# Reading an antibody interface on a DUF4351 domain, edit by edit

The target was a DUF4351 domain-containing protein from a Deltaproteobacteria bacterium. The binder was an antibody Fv, a heavy and a light variable domain. Every structure and every change in binding described here was computed, not measured in a laboratory.

Target sequence: MAGPEAKDVVMTAGERLIQQGEQRGIQQGERALLLRQLKKRFGNQVDAGIERCVEAASSEQIATWADRVLSATTLAEVLGH

Starting design, heavy then light chain: VH: QVQLVQSGAEVKKPGSSVKVSCKASGGDIRFMEISWVRQAPGQGLEWMGWIFPIINKTNYAQKFQGRVIITADESSNTAYMELNSLKSEDTAVYYCAKRGSDYDSSGSSSSSYDGFIWGQGTMVTVSS VL: DIVLTQTPLSLPVSLGDQASISCRSSQSILDSGGGNSLHWYLQKPGQSPKLLIYKISNRASGVPDRFSGSGSGTDFTLKISRVEAEDLGVYFCSQTTSSGTATFGAGTKLELK

Modelled complex:
């Protein structure tokens, strides 16, 4: 019987793949929601370049922008530092 | 409305480097995807790479990897393209281009605006 | 890598003619991650390219309705219903990918007979 330490330390290859898939799905959902909210708030200012920006940004940047998108008055206020 | 204004023509010797500037107005370069595209005399258009300053990413065409450096300076609202180890076949007009809207365009309401908005071009001539 | 093949390379016309320019992609635009990212540009002598049509069929701001774009999959067409003098120049099709790379056709020169 494997001890609690061994079980806690080791993740199977299958478990790693499932966890990676779940994390990727969450990240894609966050990006899709942010982009929808950006388009609703800022209309035609959300061009193909901004769409690609949301797709290419880090998860940390997406989280920051998501926190701002409902209260900012300009697109620059959402995407800026 | 976004406009891109590039630096003037340059004449260079083989083996040297050139750095072309692209100053944006009517928008903040941090939020722009800026590509560089060149056109040799009598030939078509060739994409070289892009920079997206706010996400701190660049991407270079394989042909130019190792020779091209694309940068942006947020304080001057200017992008730069540097091409090293110049050869005679690098003689071309070099364009910077923003992907997307100029912020004053009225495109289809059902589709995000796309395509390039181009600078005026910079002629670079490489000759001995 | 995507290759865009334009035909014809030279298209002599009289003013008032219809003109049709073809662009064929070596891969489906969808399969390459480009989706609807097929665009058309006009380059007049001594000028930079100017966007005419984005995402297959959408006219850019200020582009007359005599220009129309169509197509799907690998085959795309630009049509000009009545050629005017300001329409002369070189037309390029272009595709951008999901990674932001761009590919261009070799161009079609629209010129007077």

Binder residues are numbered sequentially along each chain, not by an antibody scheme.

In the starting model, the heavy chain did most of the work. In CDR-H1, Phe31 lay against target Ala76, Leu79 and Gly80, while Glu33 formed a salt bridge with target Arg52. In CDR-H2, Phe52 met target Gly49 and Cys53, Ile55 covered target Ala56 and Ala57, and the side chain of Lys57 hydrogen-bonded to the backbone of target Ala56. In CDR-H3, Lys98 paired with target Asp47, near Ser101 and Tyr113. The light chain contributed mainly a backbone hydrogen bond from Ser98 to target Arg52.

Each candidate below was compared with the working design, the best one so far.

## Heavy Tyr113Trp

Tyr113, in CDR-H3, shared a backbone-to-backbone hydrogen bond with target Ala48. The edit put a larger aromatic side chain there. The predicted affinity of the Tyr113Trp variant for the target decreased, so the working design stayed as it was. The model could not place Trp113 with confidence; its extra bulk may have been hard to fit.

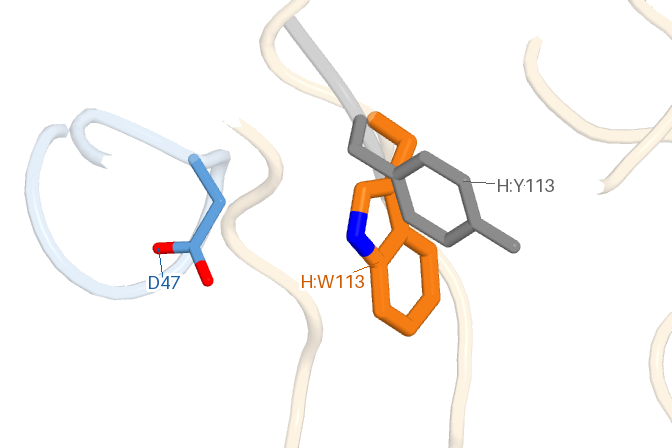
Heavy Tyr113Trp near target Asp47, with the old side chain in gray, the new one in orange and the target in blue. Here and below, any dashes link polar atoms that lie close in one sampled model; the description keeps to bonds found in a majority of the models.

## Heavy Phe31His

Phe31, in CDR-H1, rested on target Ala76, Leu79 and Gly80. Histidine kept a ring but made it polar. The modelled grip of the Phe31His variant on the target loosened greatly, and Phe31 was retained. His31 had no reliable position. A likely reason is that a polar ring suited this greasy patch poorly.

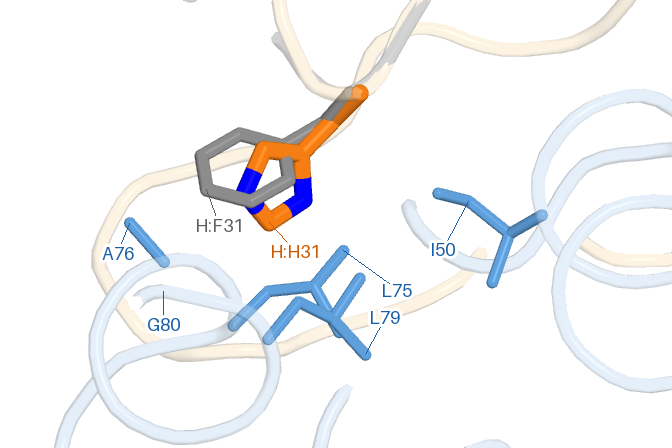
Heavy Phe31His beside target Ile50, Leu75, Ala76, Leu79 and Gly80.

## Heavy Phe52Ile

Phe52, in CDR-H2, touched target Gly49 and Cys53. Isoleucine is also nonpolar, but smaller and not aromatic. With the Phe52Ile variant, the interface was predicted to bind better, and the edit was carried forward. Ile52 kept Cys53 but not Gly49, while neighboring heavy Ile54 gained contact with target Gly80. The smaller side chain perhaps eased the fit of the loop, though the contacts alone do not prove it.

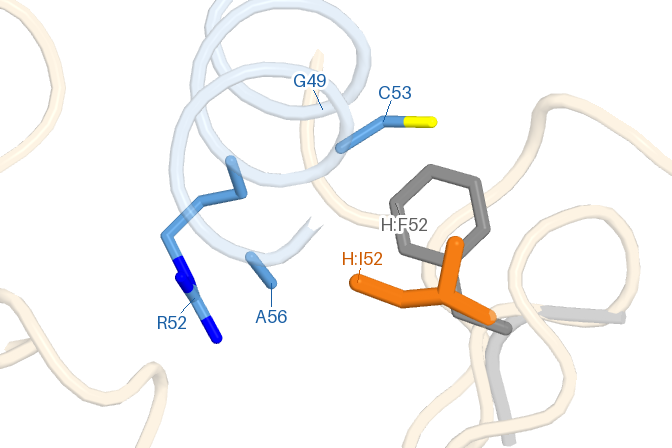
Heavy Phe52Ile near target Gly49, Arg52, Cys53 and Ala56.

## Heavy Phe31Tyr

This candidate returned to Phe31 and its contacts with target Ala76, Leu79 and Gly80, adding little more than a hydroxyl group. Predicted binding affinity following Phe31Tyr turned out much lower, and the edit was dropped. Tyr31 still met Leu79 and Gly80 but lost Ala76. Heavy Ile52 and Ile54 also lost their packing on Cys53 and Gly80. The added polarity probably sat badly among nonpolar neighbors.

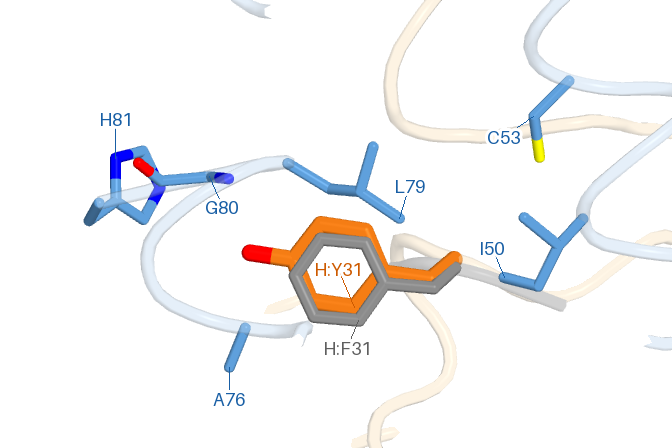
Heavy Phe31Tyr with target Ile50, Cys53, Ala76, Leu79, Gly80 and His81.

## Heavy Ser101Gly with light Gly100Tyr

Two edits came together here. Heavy Ser101, in CDR-H3, gave a backbone hydrogen bond to target Asp47; light Gly100, in CDR-L3, only grazed target Arg52. The computed affinity of the double variant for the target decreased sharply, and neither edit was kept. Neither new residue settled into a dependable position. The light-chain edit added much bulk, but the pair cannot show which change did the harm.

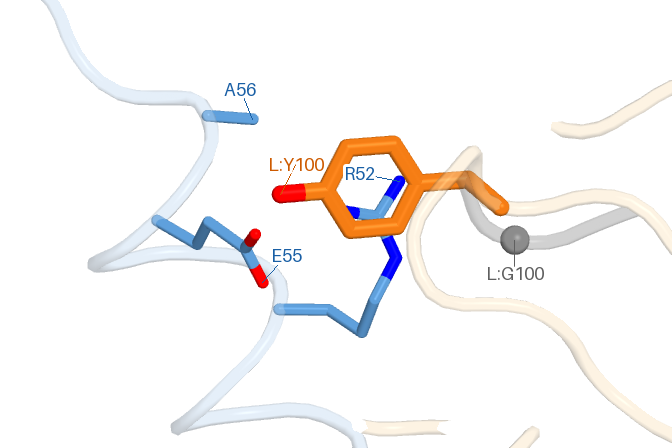
Light Gly100Tyr near target Arg52, Glu55 and Ala56.

## Heavy Ser105Leu with light Gly33His

Heavy Ser105, in CDR-H3, and light Gly33, in CDR-L1, both lacked steady contact with the target. The double variant's grip on the target was predicted to loosen, and the working design was unchanged. Leu105 still found no lasting partner, and light His33 came only marginally close to target Glu55. Heavy Ile54 lost its packing on Gly80, but the contacts do not say which edit was responsible.

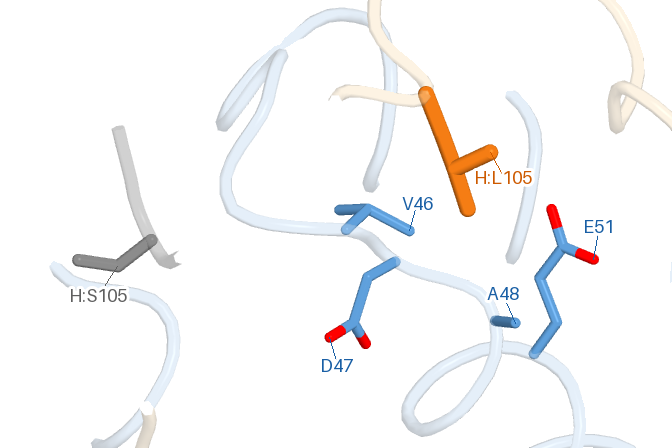
Heavy Ser105Leu near target Val46, Asp47, Ala48 and Glu51.

## Heavy Ile55Glu with heavy Tyr113Trp

Ile55, in CDR-H2, covered target Ala56, Ala57 and Trp65; Tyr113 held its backbone bond to target Ala48. For this double variant, the interface was predicted to bind far worse, and both edits were discarded. Neither replacement was placed confidently. A charged glutamate would be expected to suit a nonpolar patch badly, but Tyr113Trp had already scored worse alone, so the damage cannot be assigned to Ile55Glu with certainty.

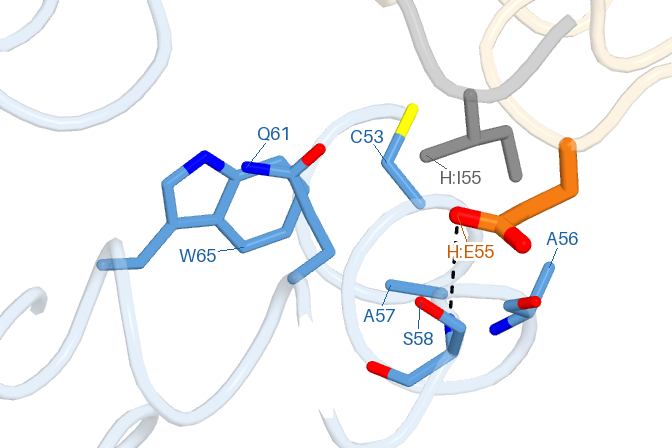
Heavy Ile55Glu beside target Cys53, Ala56, Ala57, Ser58, Gln61 and Trp65.

## Heavy Ser101Leu

Here position 101 changed alone. Ser101's backbone hydrogen-bonded to target Asp47. Modelled binding affinity following Ser101Leu turned out much lower, and serine remained. Leu101 merely brushed target Ala48, the bond to Asp47 disappeared, and so did light Ser98's backbone bond to Arg52. A bulky, greasy side chain was probably a poor match beside a charged aspartate.

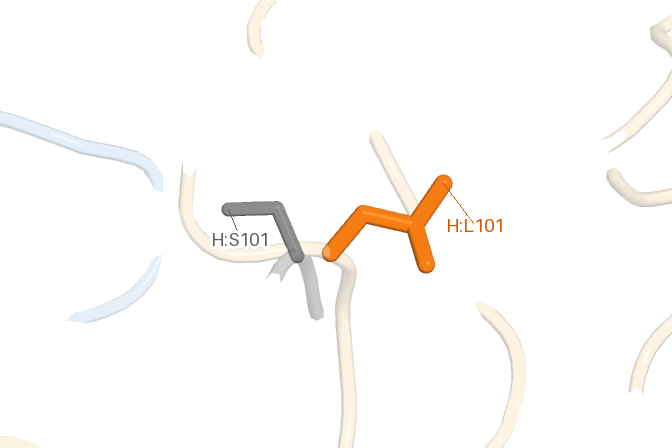
Heavy Ser101Leu, with no target residue close enough to be drawn.

## Heavy Gly100Pro

Gly100, in CDR-H3, passed close to target Asp47, Ala48 and Gly49 without firm contact. The predicted affinity of the Gly100Pro variant for the target decreased markedly, and glycine was kept. Pro100 had no trustworthy placement. Proline brings bulk that glycine lacks, and there may have been little room for it.

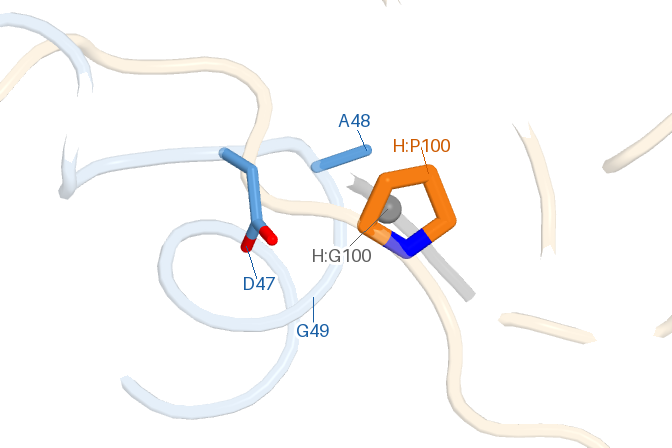
Heavy Gly100Pro near target Asp47, Ala48 and Gly49.

## Heavy Ile54Val with heavy Ser101Thr

Ile54, in CDR-H2, packed on target Gly80 and His81; Ser101 kept its backbone bond to target Asp47. The double variant's modelled grip on the target loosened, and neither edit was adopted. Val54 made only faint contact with Cys53, Gln61, Leu79 and His81, and Thr101 did little more with Asp47. Both positions lost firm contacts, so the blame cannot be divided.

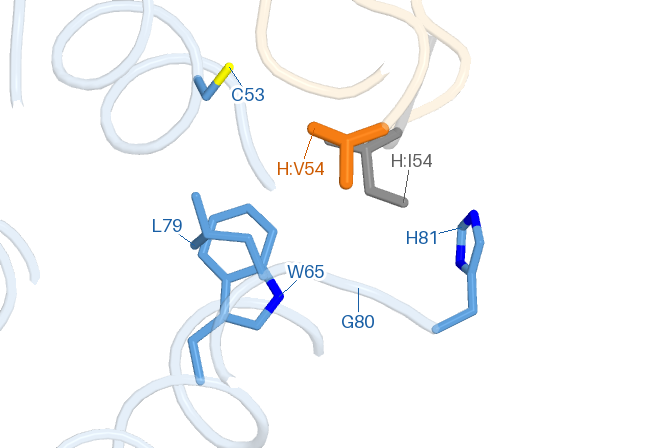
Heavy Ile54Val near target Cys53, Trp65, Leu79, Gly80 and His81.

## Light Gly100Asn

Light Gly100 had only slight contact with target Arg52. For the Gly100Asn variant, the interface was predicted to bind far worse, and glycine stayed. Asn100 did hydrogen-bond to Arg52, yet heavy Ile54, Ile55 and Arg99 lost packing on Gly80, Trp65 and Arg52 respectively. One new polar contact probably did not repay those losses.

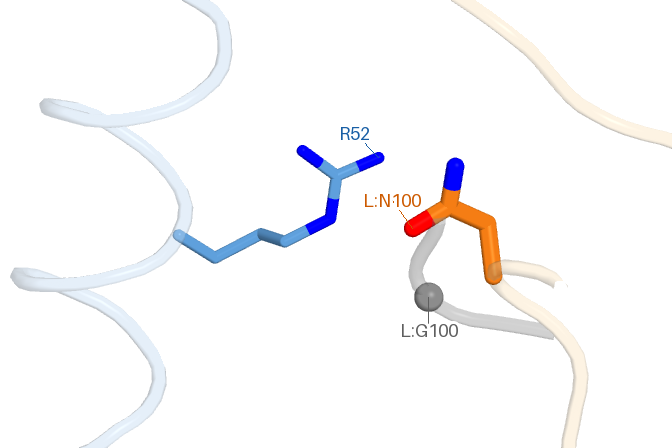
Light Gly100Asn with target Arg52.

## Heavy Ile54Leu with light Ser98Asp

Heavy Ile54 lay on target Gly80 and His81; light Ser98, in CDR-L3, gave a backbone hydrogen bond to target Arg52. Expected binding affinity following the two edits turned out lower, and the working design stood. Leu54 shifted its packing to Cys53, Trp65 and Leu79, Asp98 kept the backbone bond, and heavy Ile55 lost Trp65. The contacts do not separate the two effects.

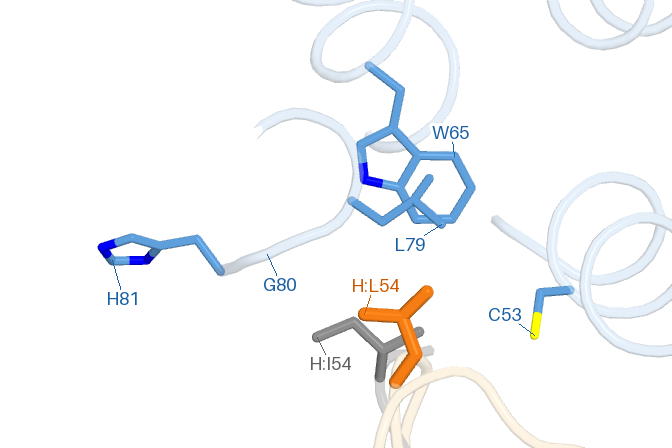
Heavy Ile54Leu with target Cys53, Trp65, Leu79, Gly80 and His81.

## Light Ser98Ile

This candidate changed light Ser98 alone. The computed affinity of the Ser98Ile variant for the target decreased, and serine was retained. Ile98 preserved the backbone bond to Arg52 and added packing on target Glu55. A greasy side chain against a charged one was probably a weak trade.

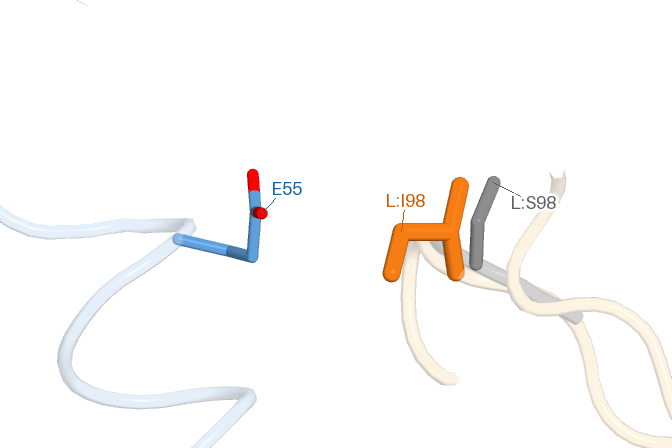
Light Ser98Ile near target Glu55.

## Heavy Phe31Trp

Phe31 still packed on target Ala76, Leu79 and Gly80 when this edit enlarged its aromatic surface. The Phe31Trp variant's grip on the target was predicted to tighten, and Trp31 joined the working design. It reached Ile50, Ala76 and Leu79. Elsewhere in the heavy chain, Ile54 gained Trp65, Glu74 gained His81 and Tyr103 gained Gln45. The broad, mostly nonpolar side chain likely suited the patch.

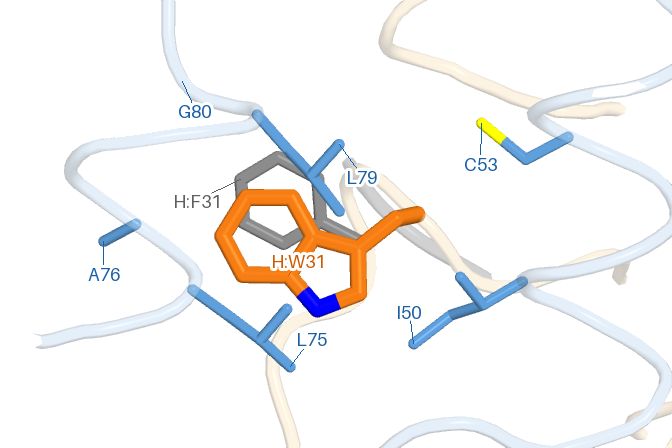
Heavy Phe31Trp beside target Ile50, Cys53, Leu75, Ala76, Leu79 and Gly80.

## Heavy Trp31Ile with heavy Ile54Val

Trp31 packed on target Ile50, Ala76 and Leu79. Ile54 packed on Trp65, Gly80 and His81, with a backbone hydrogen bond to Gln61. For the double variant, the interface was predicted to bind far better, and both edits were carried forward. Ile31 kept Trp31's contacts and added Leu75; Val54 kept all of Ile54's. Heavy Trp50 and Ile52 gained Arg52, and Ile55 gained Cys53, although heavy Arg99 and light Ser99 lost contacts with Arg52. Compact nonpolar side chains apparently suited this surface, but the edits were not tested separately.

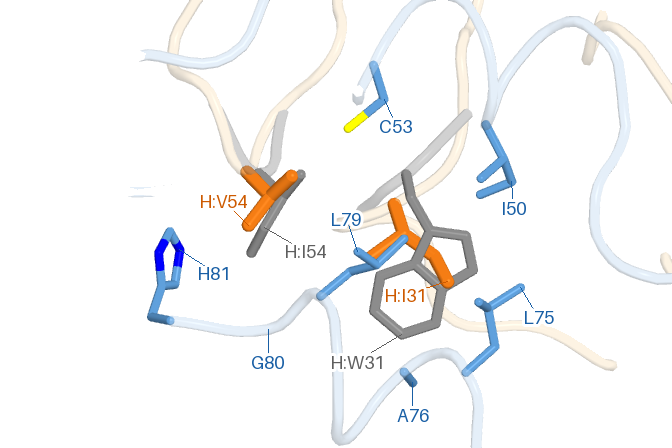
Heavy Trp31Ile and Ile54Val with target Ile50, Cys53, Leu75, Ala76, Leu79, Gly80 and His81.

## The final design

The last candidate was the overall best, predicted to bind far better than the start. It carried heavy Phe31Ile, Phe52Ile and Ile54Val relative to that start.

Final design, heavy then light chain: VH: QVQLVQSGAEVKKPGSSVKVSCKASGGDIRIMEISWVRQAPGQGLEWMGWIIPVINKTNYAQKFQGRVIITADESSNTAYMELNSLKSEDTAVYYCAKRGSDYDSSGSSSSSYDGFIWGQGTMVTVSS VL: DIVLTQTPLSLPVSLGDQASISCRSSQSILDSGGGNSLHWYLQKPGQSPKLLIYKISNRASGVPDRFSGSGSGTDFTLKISRVEAEDLGVYFCSQTTSSGTATFGAGTKLELK

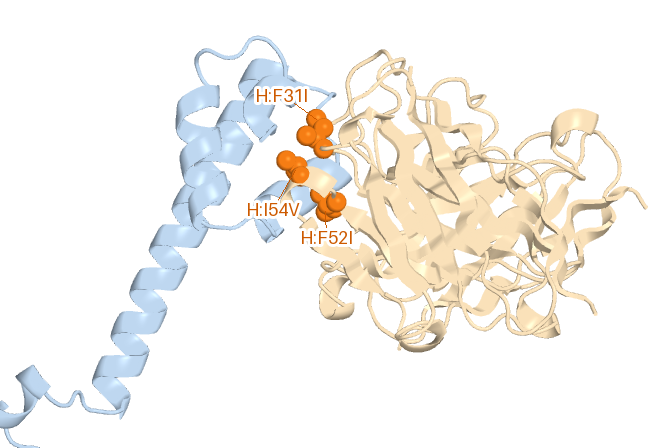
The whole final complex, with the target in pale blue, the binder in pale orange and the changed side chains as orange spheres.

## What this target wants from a binder

The predictions favored a nonpolar heavy-chain surface against the target's helices. At heavy 31, tryptophan beat phenylalanine, and isoleucine did better still alongside Val54; histidine and tyrosine fared far worse. At heavy 52, isoleucine beat phenylalanine. At heavy 54, valine lost ground beside Thr101 but succeeded beside Ile31, so its value remained tied to its partners. Isoleucine at heavy 55 covered a nonpolar patch; glutamate there was tried only in a losing pair.

Around target Asp47 and Ala48, the predictions favored keeping heavy Gly100, Ser101 and Tyr113. Every replacement tried there lost, though some were paired with other edits. In the light chain, Gly100 and Ser98 were also best left small: added side chains did not help, even when a contact with Arg52 was kept or gained.

Charge belonged where it had a partner: heavy Glu33 with target Arg52, and heavy Lys98 with target Asp47. Those pairs persisted in the final model but were never tested by an edit. The main things to avoid were polar groups in the patch facing heavy 31 and extra bulk in the tight loops, even when a new contact seemed to justify it.